Mutating a minibinder against a Marinobacterium PilZ domain protein

Target, a PilZ domain-containing protein from Marinobacterium: MHDDRRLHPRVDTDLDAQVLVGQDNLPVRMVNLSVGGLMIEGSGQLAGLSASPATGTIEIGVRFDLEHQPVNGTCRVVYKRRLSADKAALGLKIIDMDEALRAAIDRYVRKNLTY

Starting minibinder, 80 residues: MSPSMERAKALIRRLYEKIVPLMSPADARKLEAIEQRIQRAKTKEELQDAFYDFMLAVEDSGDLGSGLAQGEEILRVLDQ

Computed backbone of the complex, before any changes:
Amino acid sequence: MHDDRRLHPRVDTDLDAQVLVGQDNLPVRMVNLSVGGLMIEGSGQLAGLSASPATGTIEIGVRFDLEHQPVNGTCRVVYKRRLSADKAALGLKIIDMDEALRAAIDRYVRKNLTY
Amino acid sequence: MSPSMERAKALIRRLYEKIVPLMSPADARKLEAIEQRIQRAKTKEELQDAFYDFMLAVEDSGDLGSGLAQGEEILRVLDQ
């Protein structure tokens, strides 16, 4: 069935988003999206995020509009990479989101897949 | 294949071998398929894409904590 395929279909994107880190909302650019997660790029300070001592994880909020549908949820960082002094990339797993919003992501992804 | 890709693949295999015994059989089968993709990757882009899926699958199993630090090291090595 699978021929080196991704775990979840992902589409390349160029969408504005906001991430909530503690009390701070930070603007980021979403560079790909799937029903399971998203990859974002933003300020280099994102490369310096530290895991919570209590949980051992880095959890952040995310918000964006997807074709007129507001989407929000909680993500866990699974991928952290500094791209330059001023730029970092984070790979995010969606860990809490309303099922209707996950379904909206799935519809968007399926509509926008390119081969 | 570049030396940085060779080293990254080796580090990912070591991480895989540490994590897979802790997973359910179903999760382990998914991770094995992704590991095979990683080892077959011919470009850094292919490897990075597969490694993102690897880390997503590790998080799905619920044992991301120790893996996140190792994943950061692997990405640093790959970028060399």

The site had two parts: a loop near the target's N-terminus, carrying Asp4, Arg5, Arg6, Leu7 and Arg10, and a face of strands where Met39, Val78 and Tyr79 lay among the basic Arg76, Lys80, Arg81 and Lys93. The binder's second helix met the loop, its third helix spanned both parts, and its fourth lay against the strands. Every structure and every effect on binding described here was computed, and none was measured. Each candidate was made from the working design, the best so far, and compared with it.

Leu56→Ile, in the binder's third helix, was predicted to weaken binding. The leucine had rested against target Leu7, Val78 and Lys93, bridging the loop and the strands. With isoleucine the complex could not be placed with confidence, so no new contacts could be read. The two side chains are equally large and hydrophobic, which suggested that shape mattered: isoleucine branches closer to the backbone. Leu56 was kept.

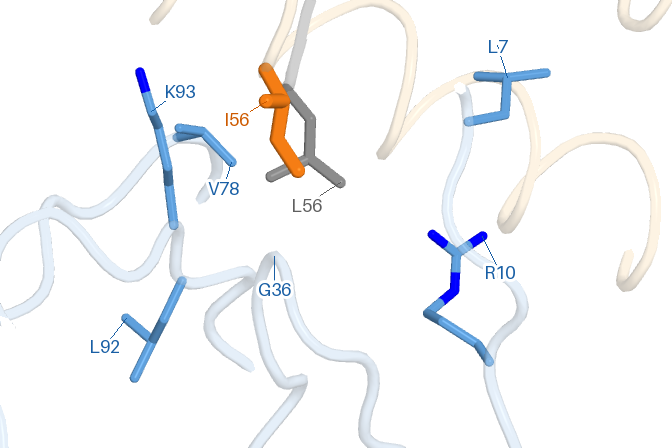
Leu56→Ile near target Leu7, Val78 and Lys93, with the old side chain gray, the new one orange and target residues blue. Only one of the repeated predictions is pictured each time, with dashes for its possible hydrogen bonds; the text counts only contacts that most of the models share.

For Leu68→Tyr, the computed verdict was unfavorable. Leu68, in the fourth helix, had touched target Ile58 and Val78, and the tyrosine variant gave no reliable arrangement of the two proteins. A rigid ring with a polar tip may have fitted this aliphatic patch poorly. The starting sequence remained the working design.

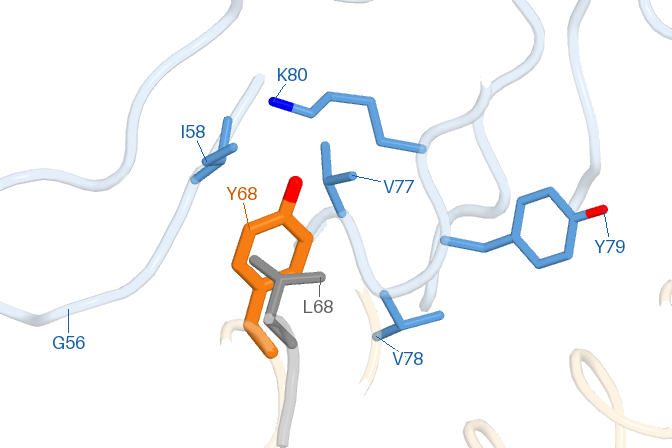
Leu68→Tyr beside target Ile58, Val77, Val78 and Tyr79.

With Ala57→Val/Glu59→Asp, the target was expected to be held more tightly. Both positions lay in the third helix. Ala57 had only grazed target Leu7, whereas valine packed against it. Asp59, though shorter than glutamate, kept the salt bridges to target Arg76 and Lys93 and the contact with Val78. Binder Leu68 also picked up target Val77 and Tyr79. Extra hydrophobic contact was a plausible source of the gain, but neither mutation was tested alone. Both entered the working design.

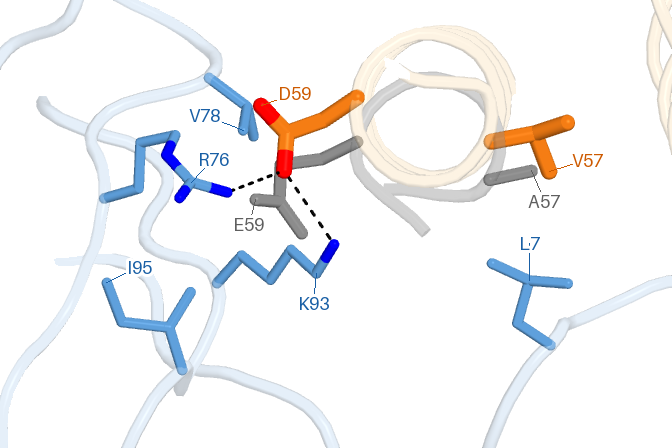
Ala57→Val/Glu59→Asp with target Leu7, Arg76, Val78 and Lys93.

With Asp49→Lys, the modelled hold on the target loosened sharply. Asp49, in the third helix, had formed salt bridges with target Arg6 and Arg10, and its backbone had hydrogen-bonded to Arg10. Lysine made no lasting contact, and binder Arg37 lost its contacts with target Arg5. Placing a positive charge beside these arginines probably turned attraction into repulsion. The mutation was dropped.

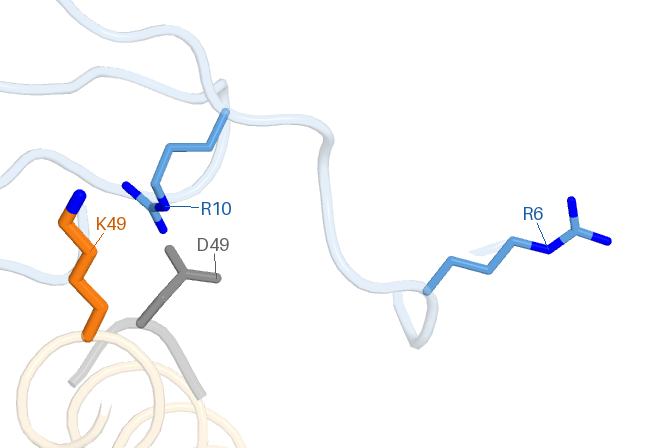
Asp49→Lys facing target Arg6 and Arg10.

Gln48→Arg, one position earlier in that helix, was predicted to strengthen binding greatly. The glutamine had scarcely reached target Tyr79 and Arg81, while the arginine lay against Arg81, bringing like charges together. Arginines can stack through their flat guanidinium groups, and binder Asp79, a salt-bridge partner of Arg81, might have eased the repulsion. That was only an inference, and the contacts did not account well for so large a gain. Arg48 joined the working design.

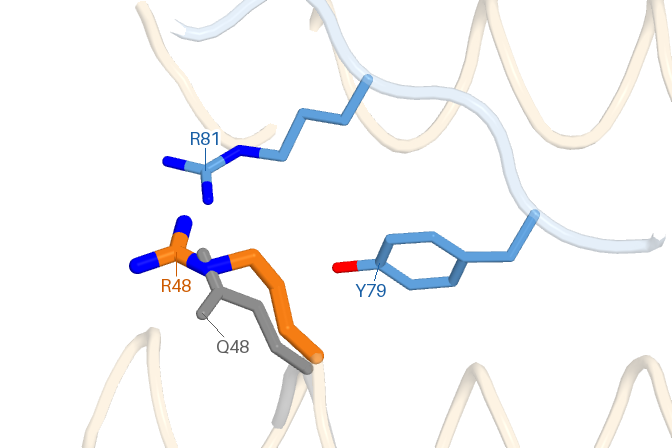
Gln48→Arg next to target Tyr79 and Arg81.

The computed verdict on Arg48→His/Tyr52→Glu was strongly unfavorable. Tyr52, in the third helix, had nestled among target Arg10, Met39, Val78, Tyr79, Gly91 and Leu92, hydrogen-bonding to the backbone of Leu38 and Leu92. Glutamate offered a charge in place of that ring, and histidine lacked the reach of the arginine that had met target Arg81. No dependable complex emerged. Either change could have been responsible, and neither was kept.

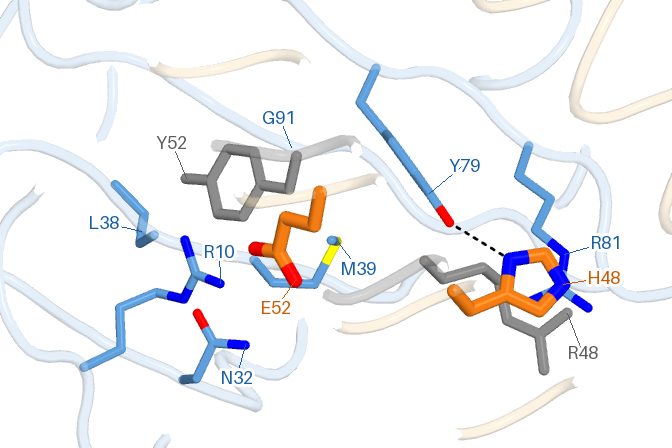
Arg48→His/Tyr52→Glu among target Arg10, Leu38, Met39, Tyr79 and Arg81.

With Arg37→Trp, the target was expected to be held about equally tightly. Arg37, in the second helix, had lain along target Asp4, Arg5 and Arg6 and hydrogen-bonded to the Arg5 backbone, but it also sat near the like charge of Arg10. Tryptophan touched only Arg6. Either the lost contacts were worth little or relief from repulsion offset them. The working design kept its arginine.

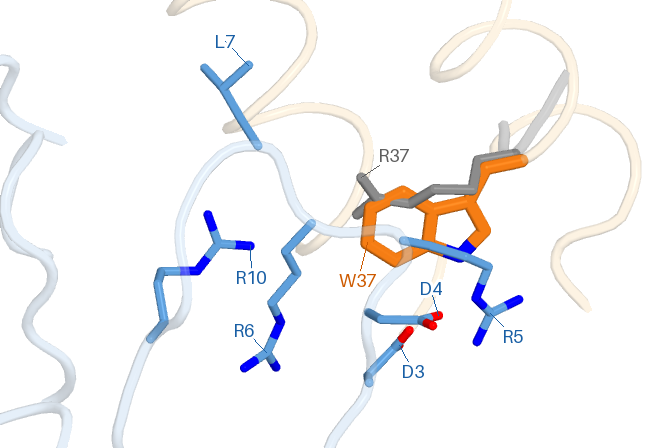
Arg37→Trp along target Asp4, Arg5, Arg6 and Arg10.

Under Leu56→Tyr/Asp60→Glu, the predicted grip became much looser. The binder shifted on the target, and Tyr56 met target Tyr79 instead of leucine's partners Leu7, Val78 and Lys93. Glu60, further along the third helix, lost the salt bridge that aspartate had made to Lys93. A ring too bulky for the leucine's seat would agree with the earlier sensitivity to shape there, although the longer acid could have contributed. Both were discarded.

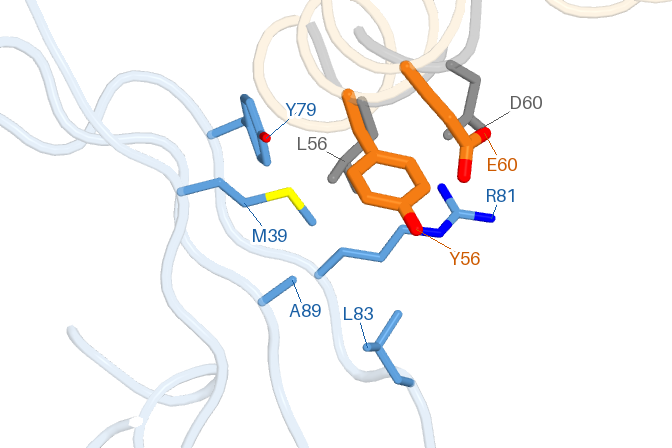
Leu56→Tyr/Asp60→Glu near target Met39, Tyr79 and Arg81, with the old binder laid onto the new pose.

Leu75→Tyr, in the fourth helix, was predicted to weaken binding considerably. Both the old and new side chains packed against target Tyr79, but binder Leu56 lost its contact with target Val78. The larger ring may have nudged the neighboring helix off the strands, though the local contacts said little about the size of the drop. Leu75 stayed.

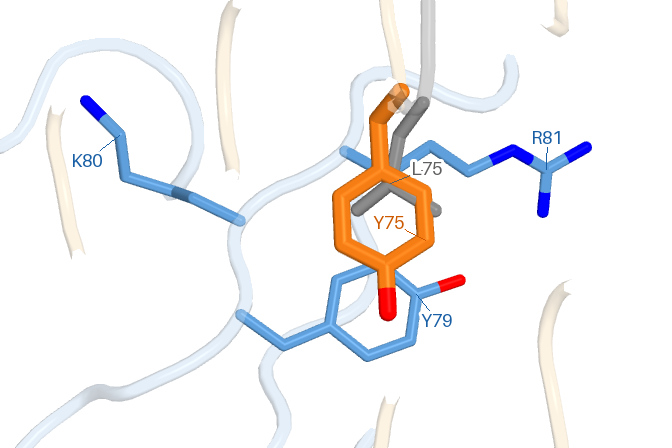
Leu75→Tyr beside target Tyr79, Lys80 and Arg81.

For Lys30→Glu/Leu75→Glu, the modelled verdict was heavily unfavorable. In the second helix, Lys30 had only brushed target Leu7, while Glu30 touched Arg6 and hydrogen-bonded to the Leu7 backbone. Glu75 still lay against target Tyr79, adding a hydrogen bond to it and a salt bridge to Arg81. However, binder Tyr52 lost target Tyr79, and binder Asp79 lost its own bridge to Arg81. The new polar contacts seemed to come at the expense of established ones, and the pair was set aside.

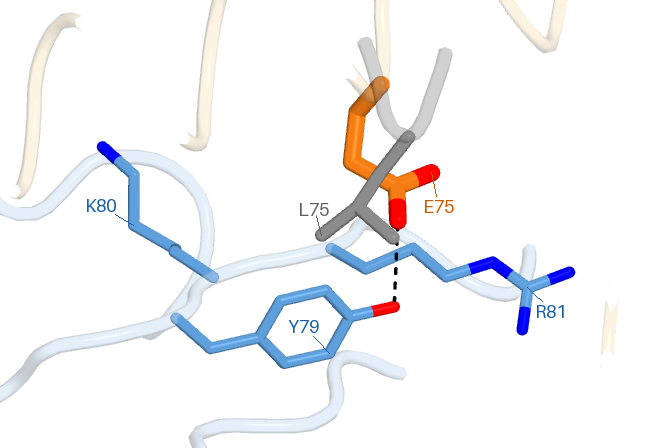
Leu75→Glu with target Tyr79, Lys80 and Arg81.

With Asp59→Glu/Leu75→Pro, the target was expected to be held far more weakly. Glu59 kept the salt bridge to target Arg76 but traded the one to Lys93 for a backbone hydrogen bond. Pro75 touched target Tyr79 and Arg81. Elsewhere, binder Lys30 reached target Leu7 and binder Gly71 made a backbone hydrogen bond with target Lys80, while binder Leu56 and Leu68 came away from target Val78 and Tyr79, respectively. Proline lacks the amide hydrogen that a helix uses and may have distorted the fourth helix, but its effect was not isolated. Neither mutation was adopted.

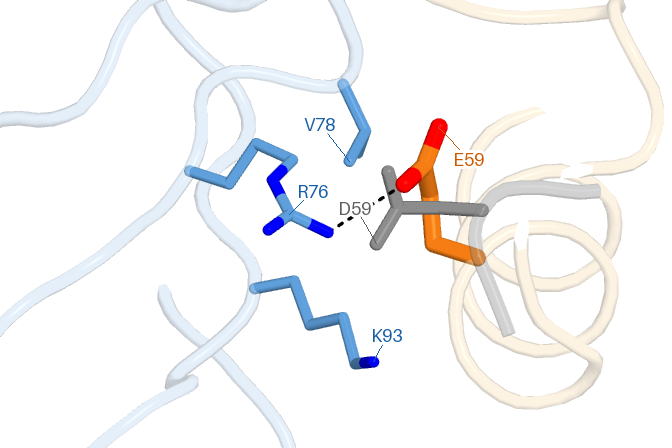
Asp59→Glu near target Arg76, Val78 and Lys93.

With Val57→Thr/Glu72→Arg, the computed hold slackened markedly. Threonine, valine's polar counterpart, did not sustain the contact with target Leu7. In the fourth helix, Glu72 had formed a salt bridge with target Lys80, and arginine instead set a like charge against it. Each change removed a chemically suitable pairing, so the loss could not be assigned to either one. The working design stood.

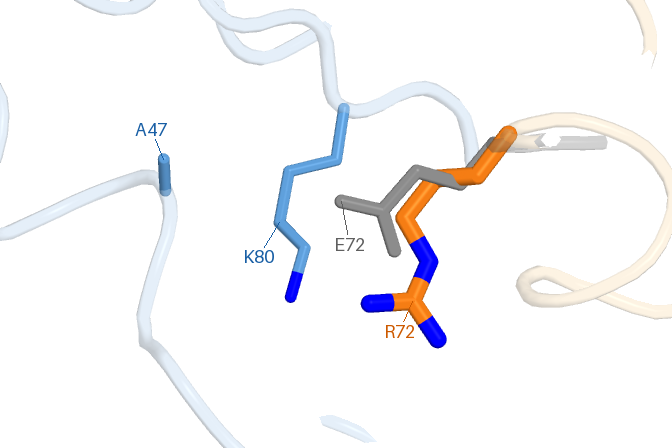
Glu72→Arg near target Ala47 and Lys80.

Leu64→Ile, in the loop between the binder's third and fourth helices, was predicted to leave binding essentially as it was. Leu64 had touched target Arg76 and Val78 in the starting complex but had no regular partner in the working design. Isoleucine reached target Thr57, apparently a peripheral contact of little value. It was not carried forward.

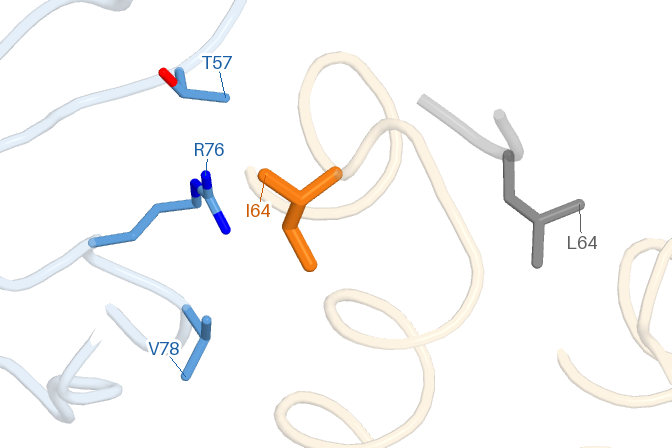
Leu64→Ile near target Thr57, Arg76 and Val78, with the old binder laid onto the new pose.

For Arg37→Lys/Asp59→His, the computed verdict was very unfavorable, and the binder's position became uncertain. Lysine preserved the charge facing the target's N-terminal loop, whereas mostly neutral histidine replaced the acid that had paired with target Arg76 and Lys93. Since position 37 had tolerated tryptophan, losing Asp59 seemed the likelier cause, although this candidate could not establish that. Both were rejected.

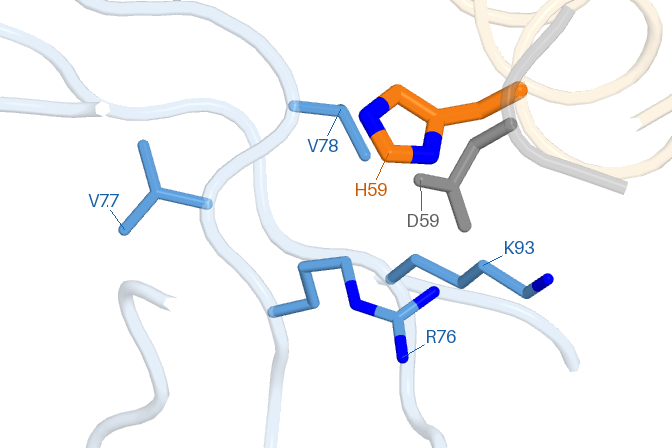
Asp59→His with target Arg76, Val77, Val78 and Lys93.

With Tyr52→Ile/Leu75→Met, the target was expected to be held much less tightly. No trustworthy complex was obtained. Isoleucine had neither tyrosine's broad ring nor a hydroxyl to offer the backbone of target Leu38 and Leu92, so hydrophobicity alone might not have sufficed at position 52. Methionine was a milder exchange beside target Tyr79, but every other candidate altering Leu75 had also fared poorly, and it could not be excused. The original residues remained.

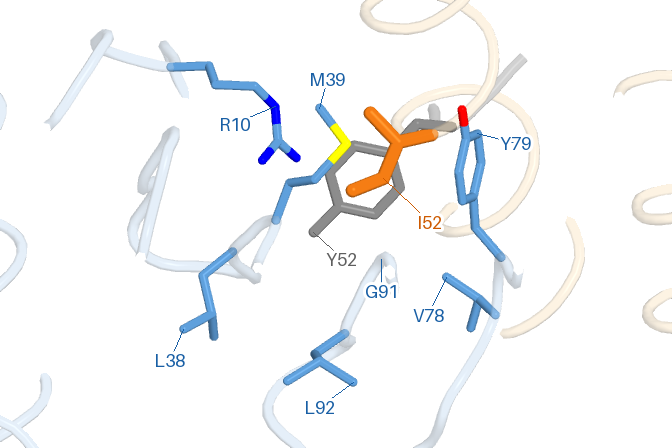
Tyr52→Ile among target Arg10, Leu38, Met39, Tyr79 and Leu92.

With Gln36→Glu, the modelled hold was about unchanged. Neither side chain at this second-helix position stayed in touch with the target. An added negative charge seemed to offer little without a basic partner within reach. Gln36 was retained.

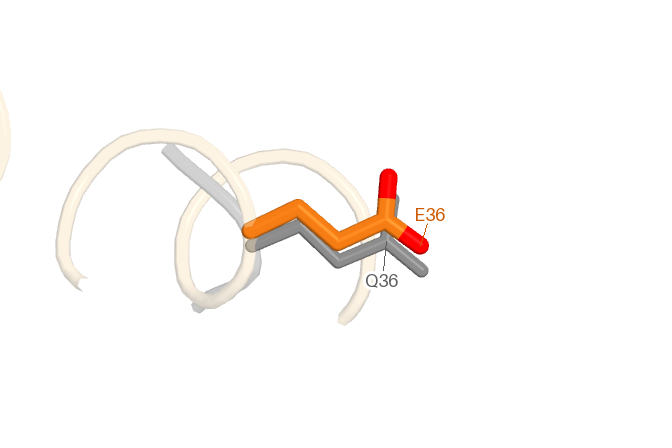
Gln36→Glu, with no target residue close enough to be drawn.

Arg48→Gln/Gly67→Ile was predicted to weaken binding substantially. The restored glutamine still touched target Arg81, and binder Asp59 gained a backbone hydrogen bond to target Lys93. Position 67, in the loop before the fourth helix, had no consistent target contact with either residue. The loss fitted the earlier benefit of Arg48 and hinted that merely touching Arg81 was not enough, but replacing a flexible glycine could also have strained the loop. Neither mutation was kept.

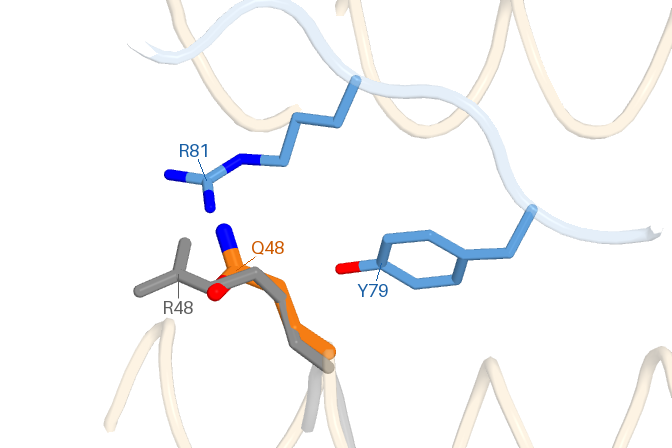
Arg48→Gln beside target Tyr79 and Arg81.

The best design overall carried Gln48→Arg/Ala57→Val/Glu59→Asp. It was predicted to bind far better than the starting design, and its interface was modelled with confidence.

Final sequence: MSPSMERAKALIRRLYEKIVPLMSPADARKLEAIEQRIQRAKTKEELRDAFYDFMLVVDDSGDLGSGLAQGEEILRVLDQ

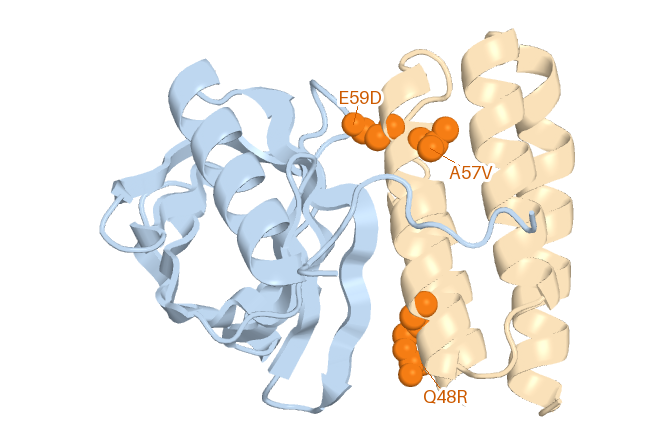
The whole final complex, with the target pale blue, the binder pale orange and the side chains that differ from the start as orange spheres.

For this target, the predictions favored a closely fitted hydrophobic center bordered by acids, carried mainly by the binder's third helix. They favored tyrosine at position 52, packing near target Met39 and bonding to the backbone of Leu38 and Leu92, though it was only ever replaced alongside another residue. Leucine was preferred at 56 between target Leu7 and Val78, at 68 against Ile58 and Val78, and at 75 against Tyr79. Valine at 57 added contact with target Leu7, arriving together with Asp59.

Around that center, the favored design paired binder Asp49 and Asp53 with the arginines of the target's loop, Asp59 with target Arg76 and Lys93, Asp60 with Lys93, Glu72 with Lys80, and Asp79 with Arg81. Of these acids, only Asp49 was tested alone. Position 48 was the exception to charge matching, since arginine beside target Arg81 gave a large predicted gain, while positions 36, 37 and 64 tolerated the single changes tried. The predictions argued against aromatic rings in the leucine seats, isoleucine at 56, a positive charge at 49, and new polar contacts that displace existing ones.